# A minibinder against a U5 snRNP-specific protein

The starting design is a 93-residue minibinder that lies along an exposed strand of its target, a U5 snRNP-specific protein. All structures and binding outcomes here are computational estimates, and none has been measured.

Target: MHSFQILSVALDGHGGRVFAGCLDNTIRVYDLRGGDAESDVYEGHTDSVTGLSISASGATLLSNAMDHTVRVWDIQPFVHGGKRLVAALRGATHNFEKNLLRVCWSADEQFCSAGSADRYVCVWSMEEVLREKGVGAGTSPLLYRLPGHSGSVNDVCFHPTEPVIASASSDRTVFMGELS

Starting design: MIKFKWKGLSATINLSNWEDVVEYLKRKLEKLEDGTDDEDQKRLKRAQREILEEIRDEPFTEENTRIIMEILLHIFVLERRIKREKDVKKFFS

The two are predicted to dock like this:
Amino acid sequence: MHSFQILSVALDGHGGRVFAGCLDNTIRVYDLRGGDAESDVYEGHTDSVTGLSISASGATLLSNAMDHTVRVWDIQPFVHGGKRLVAALRGATHNFEKNLLRVCWSADEQFCSAGSADRYVCVWSMEEVLREKGVGAGTSPLLYRLPGHSGSVNDVCFHPTEPVIASASSDRTVFMGELS
Amino acid sequence: MIKFKWKGLSATINLSNWEDVVEYLKRKLEKLEDGTDDEDQKRLKRAQREILEEIRDEPFTEENTRIIMEILLHIFVLERRIKREKDVKKFFS
Repeated sequence: MHSFQILSVALDGHGGRVFAGCLDNTIRVYDLRGGDAESDVYEGHTDSVTGLSISASGATLLSNAMDHTVRVWDIQPFVHGGKRLVAALRGATHNFEKNLLRVCWSADEQFCSAGSADRYVCVWSMEEVLREKGVGAGTSPLLYRLPGHSGSVNDVCFHPTEPVIASASSDRTVFMGELS
Repeated sequence: MIKFKWKGLSATINLSNWEDVVEYLKRKLEKLEDGTDDEDQKRLKRAQREILEEIRDEPFTEENTRIIMEILLHIFVLERRIKREKDVKKFFS
């Protein structure tokens, strides 16, 4: 029995799929309608995948990994040209403590955010990400780097309708605050 | 250009007193219940109070912390809605 330790999971309510972020640097996809068989494997990260988030539309997936990248993936059933990677975002860091840093989409898919071991909440603008690339992949500008926590920021989530984000840290606090 | 500050922090919650945090949030949700809530709002508030009761005695975990975060975000909306309604009444009074 091969052990792919799963560090993160995302459920696709639209398409009946499960995405698993694994210690072996992969994202594995399981089709629940097809008898729970593994239907795809996304490769590209060079270290363990600690966080996953599916967009509200079900068209895109975020992954946060110990290779210090947040990646954006096209997860529609078929992709033109076979390439699923849309972008790789930098600015969030992992450290030797191996905290499982999470990641999230805003409900309108205009922003994404990740926790960071360097104590900041990182936020990227998808408008800027897509404008800079006609094709995915590459470094994209960080829109916000929000301070205040005194420990690793491990989890983040956006409010469903307002420009508000919450963050949770190893400092045993939760922040909630407004962007711009 | 990267922005390095919050526009405003609406809450900072110390989770070290877990049972006190759970009680605080339950009381906030009870104060925010409104006779004008639609059925989806009533269902969500009831579910949130029930979840808080379930995790009261559980250990401080990442999953339970996420629940706290989501409830806190929902309370933010409810407080903003109530404030907007009061401001409108003052303007037309």

Below, residues numbered 100 or higher belong to the target, and lower numbers to the binder. Binder strand 1 and its flanking loops form backbone hydrogen bonds along the target from Arg172 to Glu178. Helix 3 lays Met69, Leu73 and Phe76 against the neighbouring sheet, with salt bridges on either side. Each mutant is built from, and compared with, the working design, meaning the best so far.

## Helix 3 and the N-terminal loop

What do L73A and F76M do together in helix 3? Predicted binding is much weaker. In the working design, Leu73 and Phe76 both rest on Val164 and Met176. The mutant has no reliable pose, but removing so much hydrophobic bulk plausibly leaves this patch poorly covered.

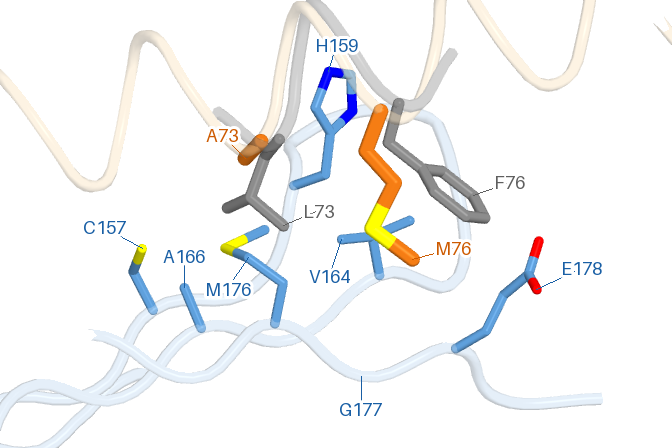
L73A and F76M beside target His159, Val164 and Met176, with old side chains gray, new ones orange and target residues blue. Here and below, any dashes link polar atoms that lie close in one sampled model; the text counts only contacts that most of the models share.

How does F4W fare with L73M? Predicted binding is stronger, and both substitutions enter the working design. Phe4 lay against Arg145, whereas Trp4 reaches Phe111, Pro163, Leu179 and Ser180 as the loop rearranges. Flexible Met73 keeps leucine's partners and adds Phe158 and Ile165. Either change could contribute.

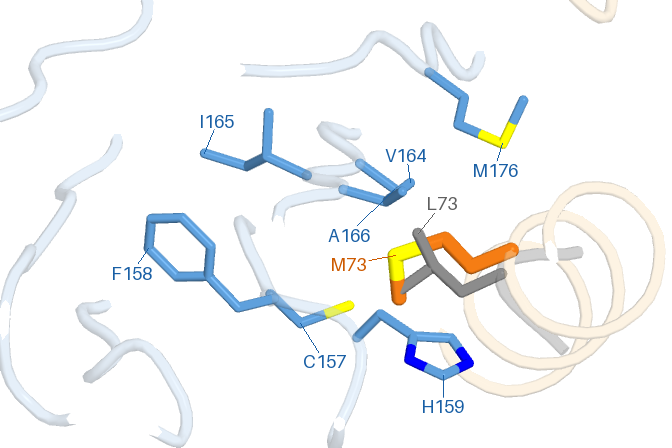
L73M among target Cys157, Phe158, His159, Ile165 and Met176.

What happens with E62P and E70I in helix 3? The pair is predicted to be neutral and is not kept. Pro62 gives up the salt bridge to Arg102, which therefore seems dispensable. Position 70 only grazes Cys157 as either residue.

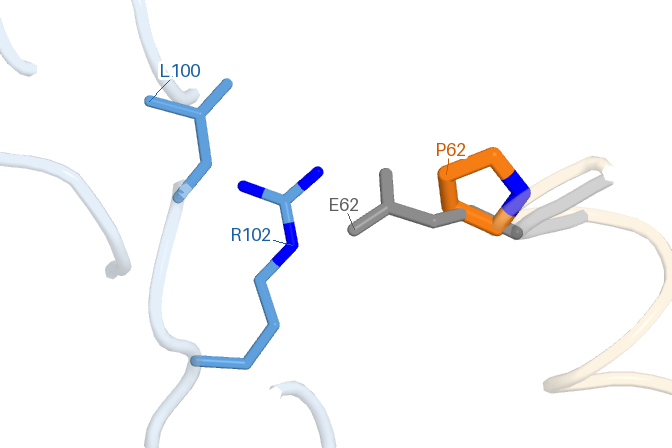
E62P near target Leu100 and Arg102.

## The Arg172 patch and the surrounding contacts

What about L15D with E62A? The result is a large predicted loss. Leu15, in the loop after strand 1, hydrogen-bonds to the Arg172 backbone and packs against Arg172, Thr173 and Val174. Asp15 trades all this for a salt bridge to Arg172. Ala62 loses its link to Arg102, but Pro62 tolerated that, so Asp15 is the likelier cause.

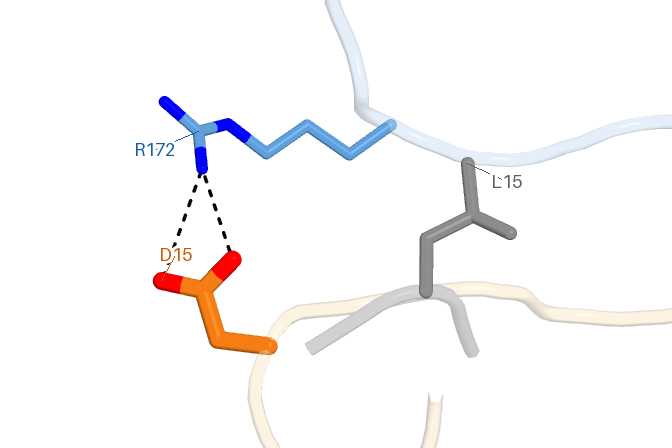
L15D by target Arg172, with the old binder laid onto the new pose.

How does helix 3 respond to M69Y and F76W? Predicted binding falls sharply, with no dependable pose. Met69 fits against Asp155 to Cys157, Ala166 to Ala168 and Val174, while Phe76 covers Val164 and Met176. Larger, rigid rings may crowd these sites, though their effects cannot be separated.

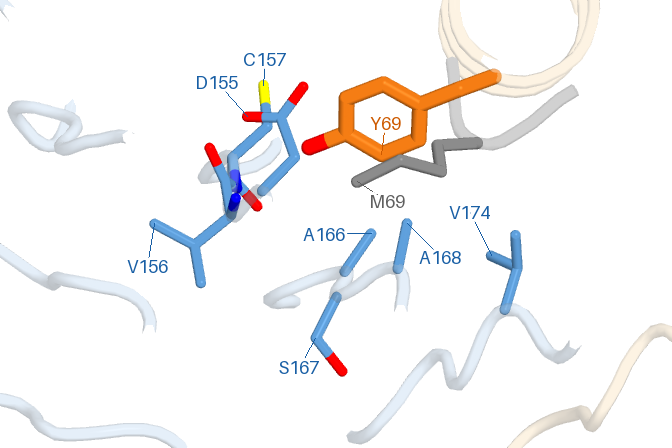
M69Y against target Asp155, Cys157, Ala166, Ala168 and Val174.

What follows from W4F and K5E in the N-terminal loop? Predicted binding is about the same, so Trp4 and Lys5 stay. Phe4 still meets Phe111 and Ser180, and Glu5 preserves the backbone bond to Ser180 while adding one to Tyr144. Tryptophan appears inessential, hinting that Met73 mattered more in the earlier gain.

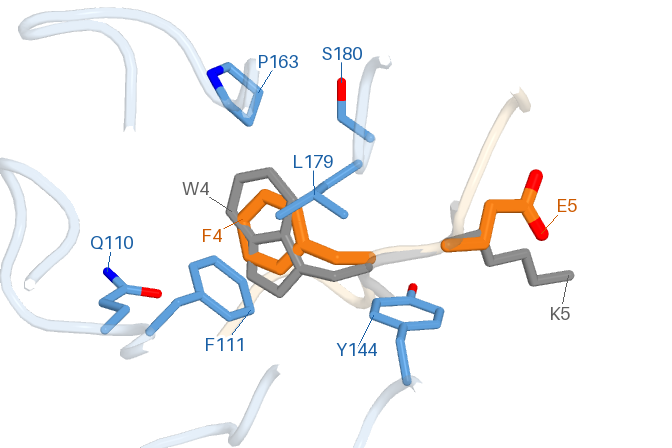
W4F and K5E near target Phe111, Tyr144 and Ser180.

What is the effect of L15A with F60E? It is predicted to be strongly deleterious, and the pose becomes uncertain. Leu15 and the loop residue Phe60 both lean on Arg172 in the working design. Arginine's long side chain offers packing surface as well as charge, and alanine and glutamate probably cover it poorly.

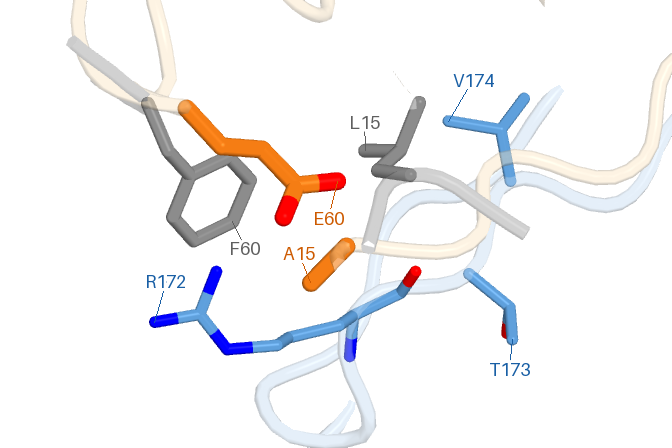
L15A and F60E by target Arg172, Thr173 and Val174, with the mutant laid onto the earlier pose.

## Strand 1 and the charged edge of helix 3

How do L9V and R66I compare with the working design? Predicted binding is far weaker. Val9, just before strand 1, still touches Phe175. Ile66 sits against Asp155 but cannot form arginine's salt bridge, and Phe60 leaves Arg172. An acidic group covered without a charged partner is a plausible cost.

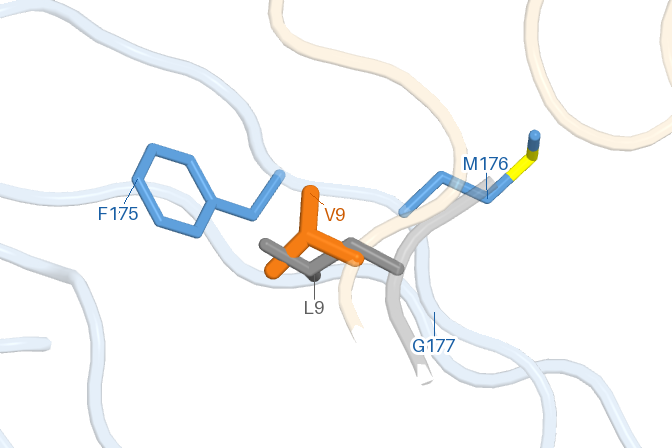
L9V beside target Phe175, Met176 and Gly177.

What do I13L and H74D bring? They give a predicted gain, and both are carried forward. In strand 1, Leu13 keeps isoleucine's backbone bond to Val174. In helix 3, His74 hardly reached His159, whereas Asp74 hydrogen-bonds to it. That bond may explain the gain, but neither substitution is tested alone.

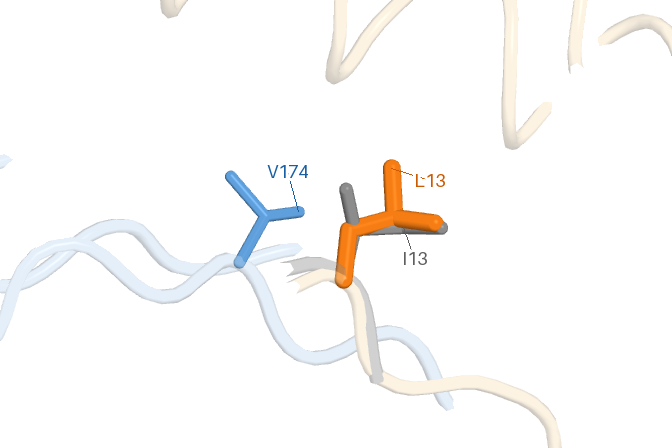
I13L next to target Val174.

And A11L with R66L? A large predicted loss follows. Leu11 retains the backbone bond to Met176, but Leu66 replaces the Asp155 salt bridge with simple packing, and Asp74 loses its bond to His159. Both hydrophobic replacements of Arg66 accompany steep losses, suggesting that its charge matters.

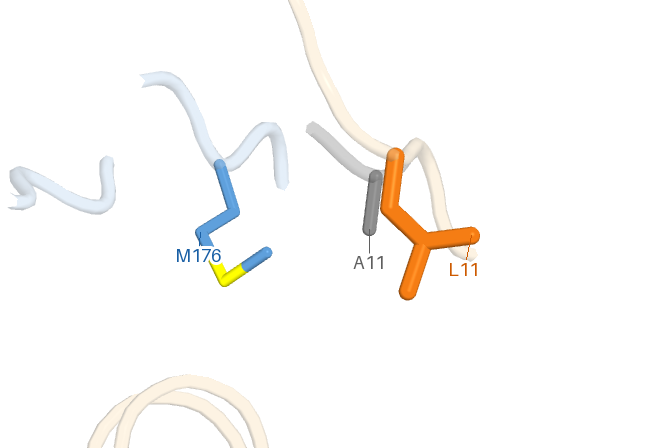
A11L next to target Met176.

What comes of combining L13I, S16V, E62R and L72Y? Predicted binding is essentially unchanged, and none is retained. The pose shifts: Val16 now makes the backbone bond to Val174, while Ile13 moves to Leu146 and Phe175. Tyr72 adds Val174 to its Met176 contact, and Arg62 sits near the like-charged Arg102. Gains and losses may cancel.

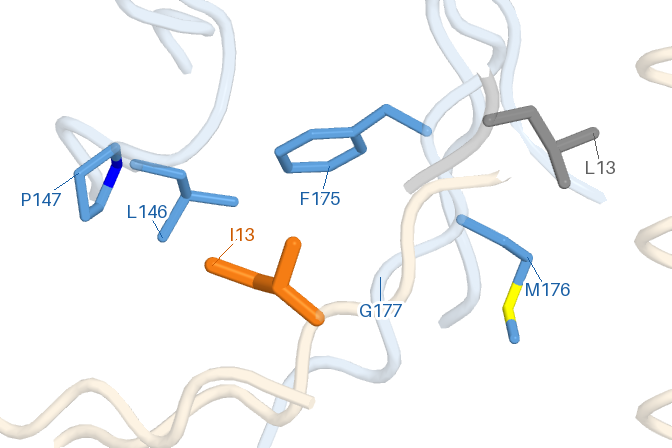
L13I near target Leu146, Phe175 and Met176, with the old binder laid onto the new pose.

## The loops, the strand edge and the far end of helix 3

How does the set S16P, F60A, D74E and R81L perform? Predicted binding is much weaker, and no trustworthy pose emerges. Ala60 removes the ring that met Arg172, Pro16 constrains the backbone beside Leu15, and Glu74 lengthens the partner of His159. Arg81 had no stable target contact. No single cause can be assigned.

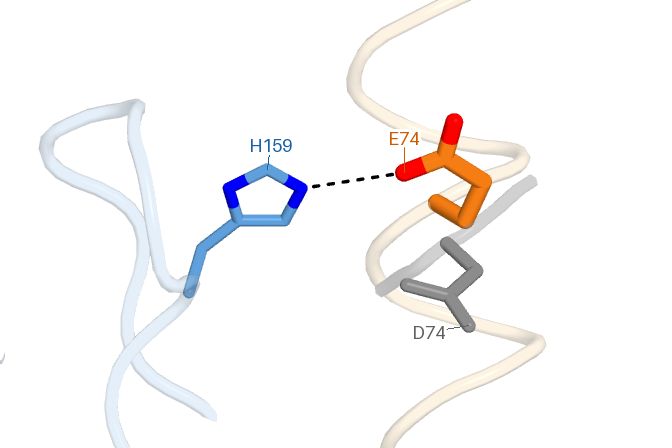
D74E near target His159.

What about M1R, K5L, S16Y and V77Y? Together they are predicted to be strongly deleterious. Met1 and Ser16 only brushed the target, Lys5 bonded through its backbone, and Val77 touched His159 and Glu162. Tyrosine might crowd the helix there, but without a reliable pose the contacts leave the loss unexplained.

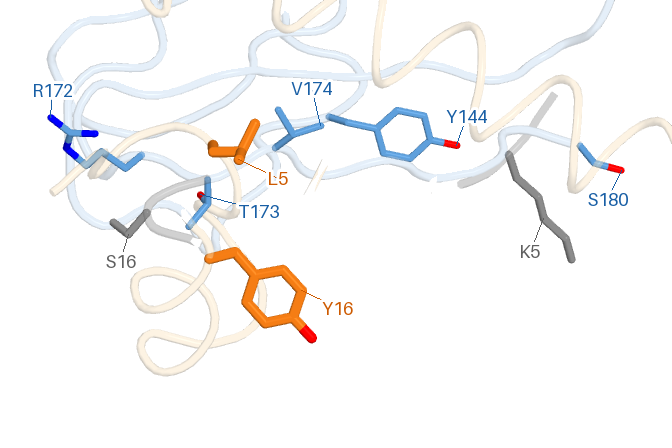
K5L and S16Y near target Tyr144, Arg172 and Ser180, with the mutant laid onto the earlier pose.

What do A11E and L13Q do to strand 1? Predicted binding drops steeply. The pose shifts, and these positions lose their backbone bonds to Met176 and Val174. Backbone bonding is open to polar residues too, so the side chains may instead unsettle the strand or suit its nonpolar surroundings poorly.

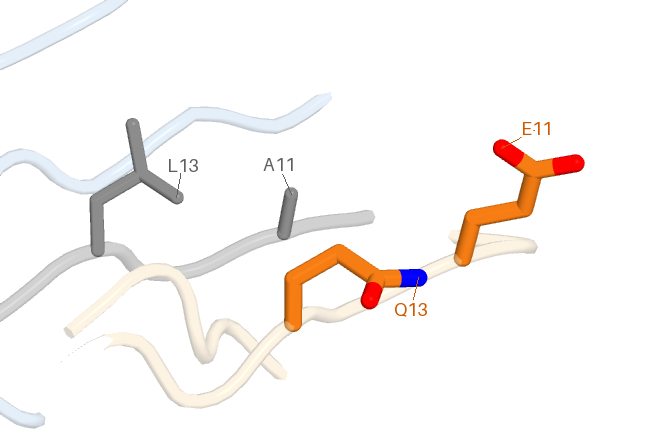
A11E and L13Q, with the old binder laid onto the new pose and no target residue close enough to draw.

How does K3F fare alongside L15A? The outcome is a large predicted loss. Phe3 gains packing on Tyr144, but Ala15 scarcely reaches Arg172, losing leucine's backbone bond and its contact with Val174. The N-terminal loop also releases Phe111 and Ser180. Leucine's bulk may help hold the whole segment in place.

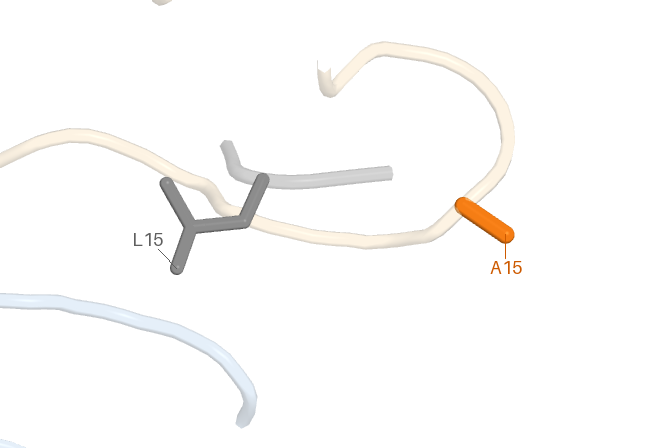
L15A, with the old binder laid onto the new pose and no target residue close enough to draw.

What results from G8A, T12S, L15E and L72A? Predicted binding is far weaker, with no credible pose. Gly8 bonded to the Glu178 backbone, Thr12 touched Phe175, and Leu72 rested on Met176. Any of these changes could hurt, although the result fits the losses seen whenever Leu15 is replaced.

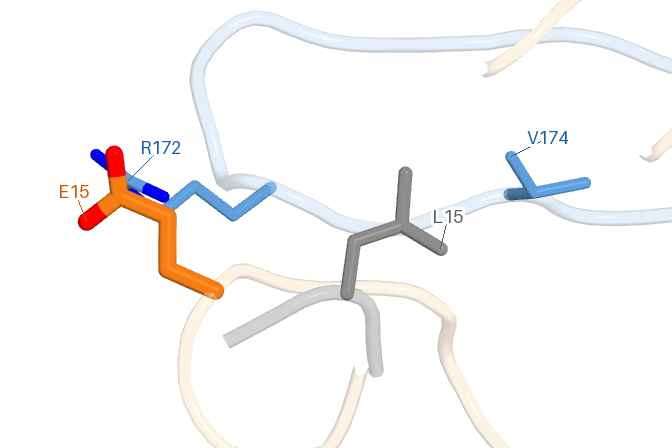
L15E by target Arg172 and Val174, with the mutant laid onto the earlier pose.

What happens with M1N, T65I, F76H and F91P? The set is predicted to be beneficial and joins the working design. His76 keeps phenylalanine's packing on Val164, Met176 and Glu178 and adds a hydrogen bond to Glu178. Positions 1 and 65 remain marginal contacts, and position 91 makes no steady one. His76 is the most visible explanation, though it is not isolated.

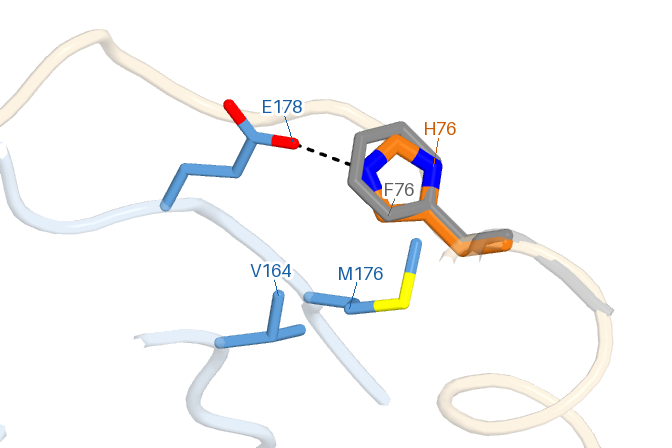
F76H against target Val164, Met176 and Glu178.

## The whole interface

This last mutant is the best overall, with a confidently modelled interface and much stronger predicted binding than the start. It carries M1N, F4W, I13L, T65I, L73M, H74D, F76H and F91P.

Final design: NIKWKWKGLSATLNLSNWEDVVEYLKRKLEKLEDGTDDEDQKRLKRAQREILEEIRDEPFTEENIRIIMEILMDIHVLERRIKREKDVKKPFS

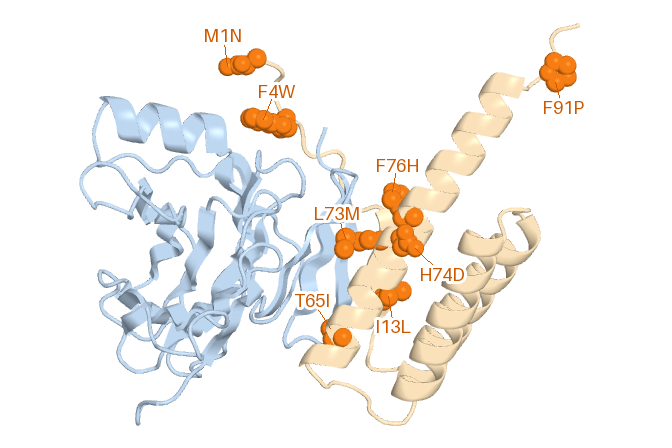
The final complex, with the target pale blue, the binder pale orange and side chains that differ from the start as orange spheres.

## What the target wants

The predictions favor a binder that pairs its backbone with the target from Arg172 to Glu178, with nonpolar residues at positions 11 and 13. They favor Leu15 and Phe60 against Arg172, and an aromatic residue at position 4 beside Phe111.

On helix 3, they favor flexible methionines at 69 and 73, Arg66 opposite Asp155, and a modest ring at 76, with histidine able to bond to Glu178. Asp74 may help, although its bond to His159 is not evident in the final model. Position 62 appears tolerant.

Since substitutions come in groups, the warnings are inferences too. The predictions disfavor small or acidic residues at 15 and 60, polar pairs at 11 and 13, hydrophobic replacements for Arg66, and either stripping bulk from the helix's packing face or loading it with larger rings at 69 and 76.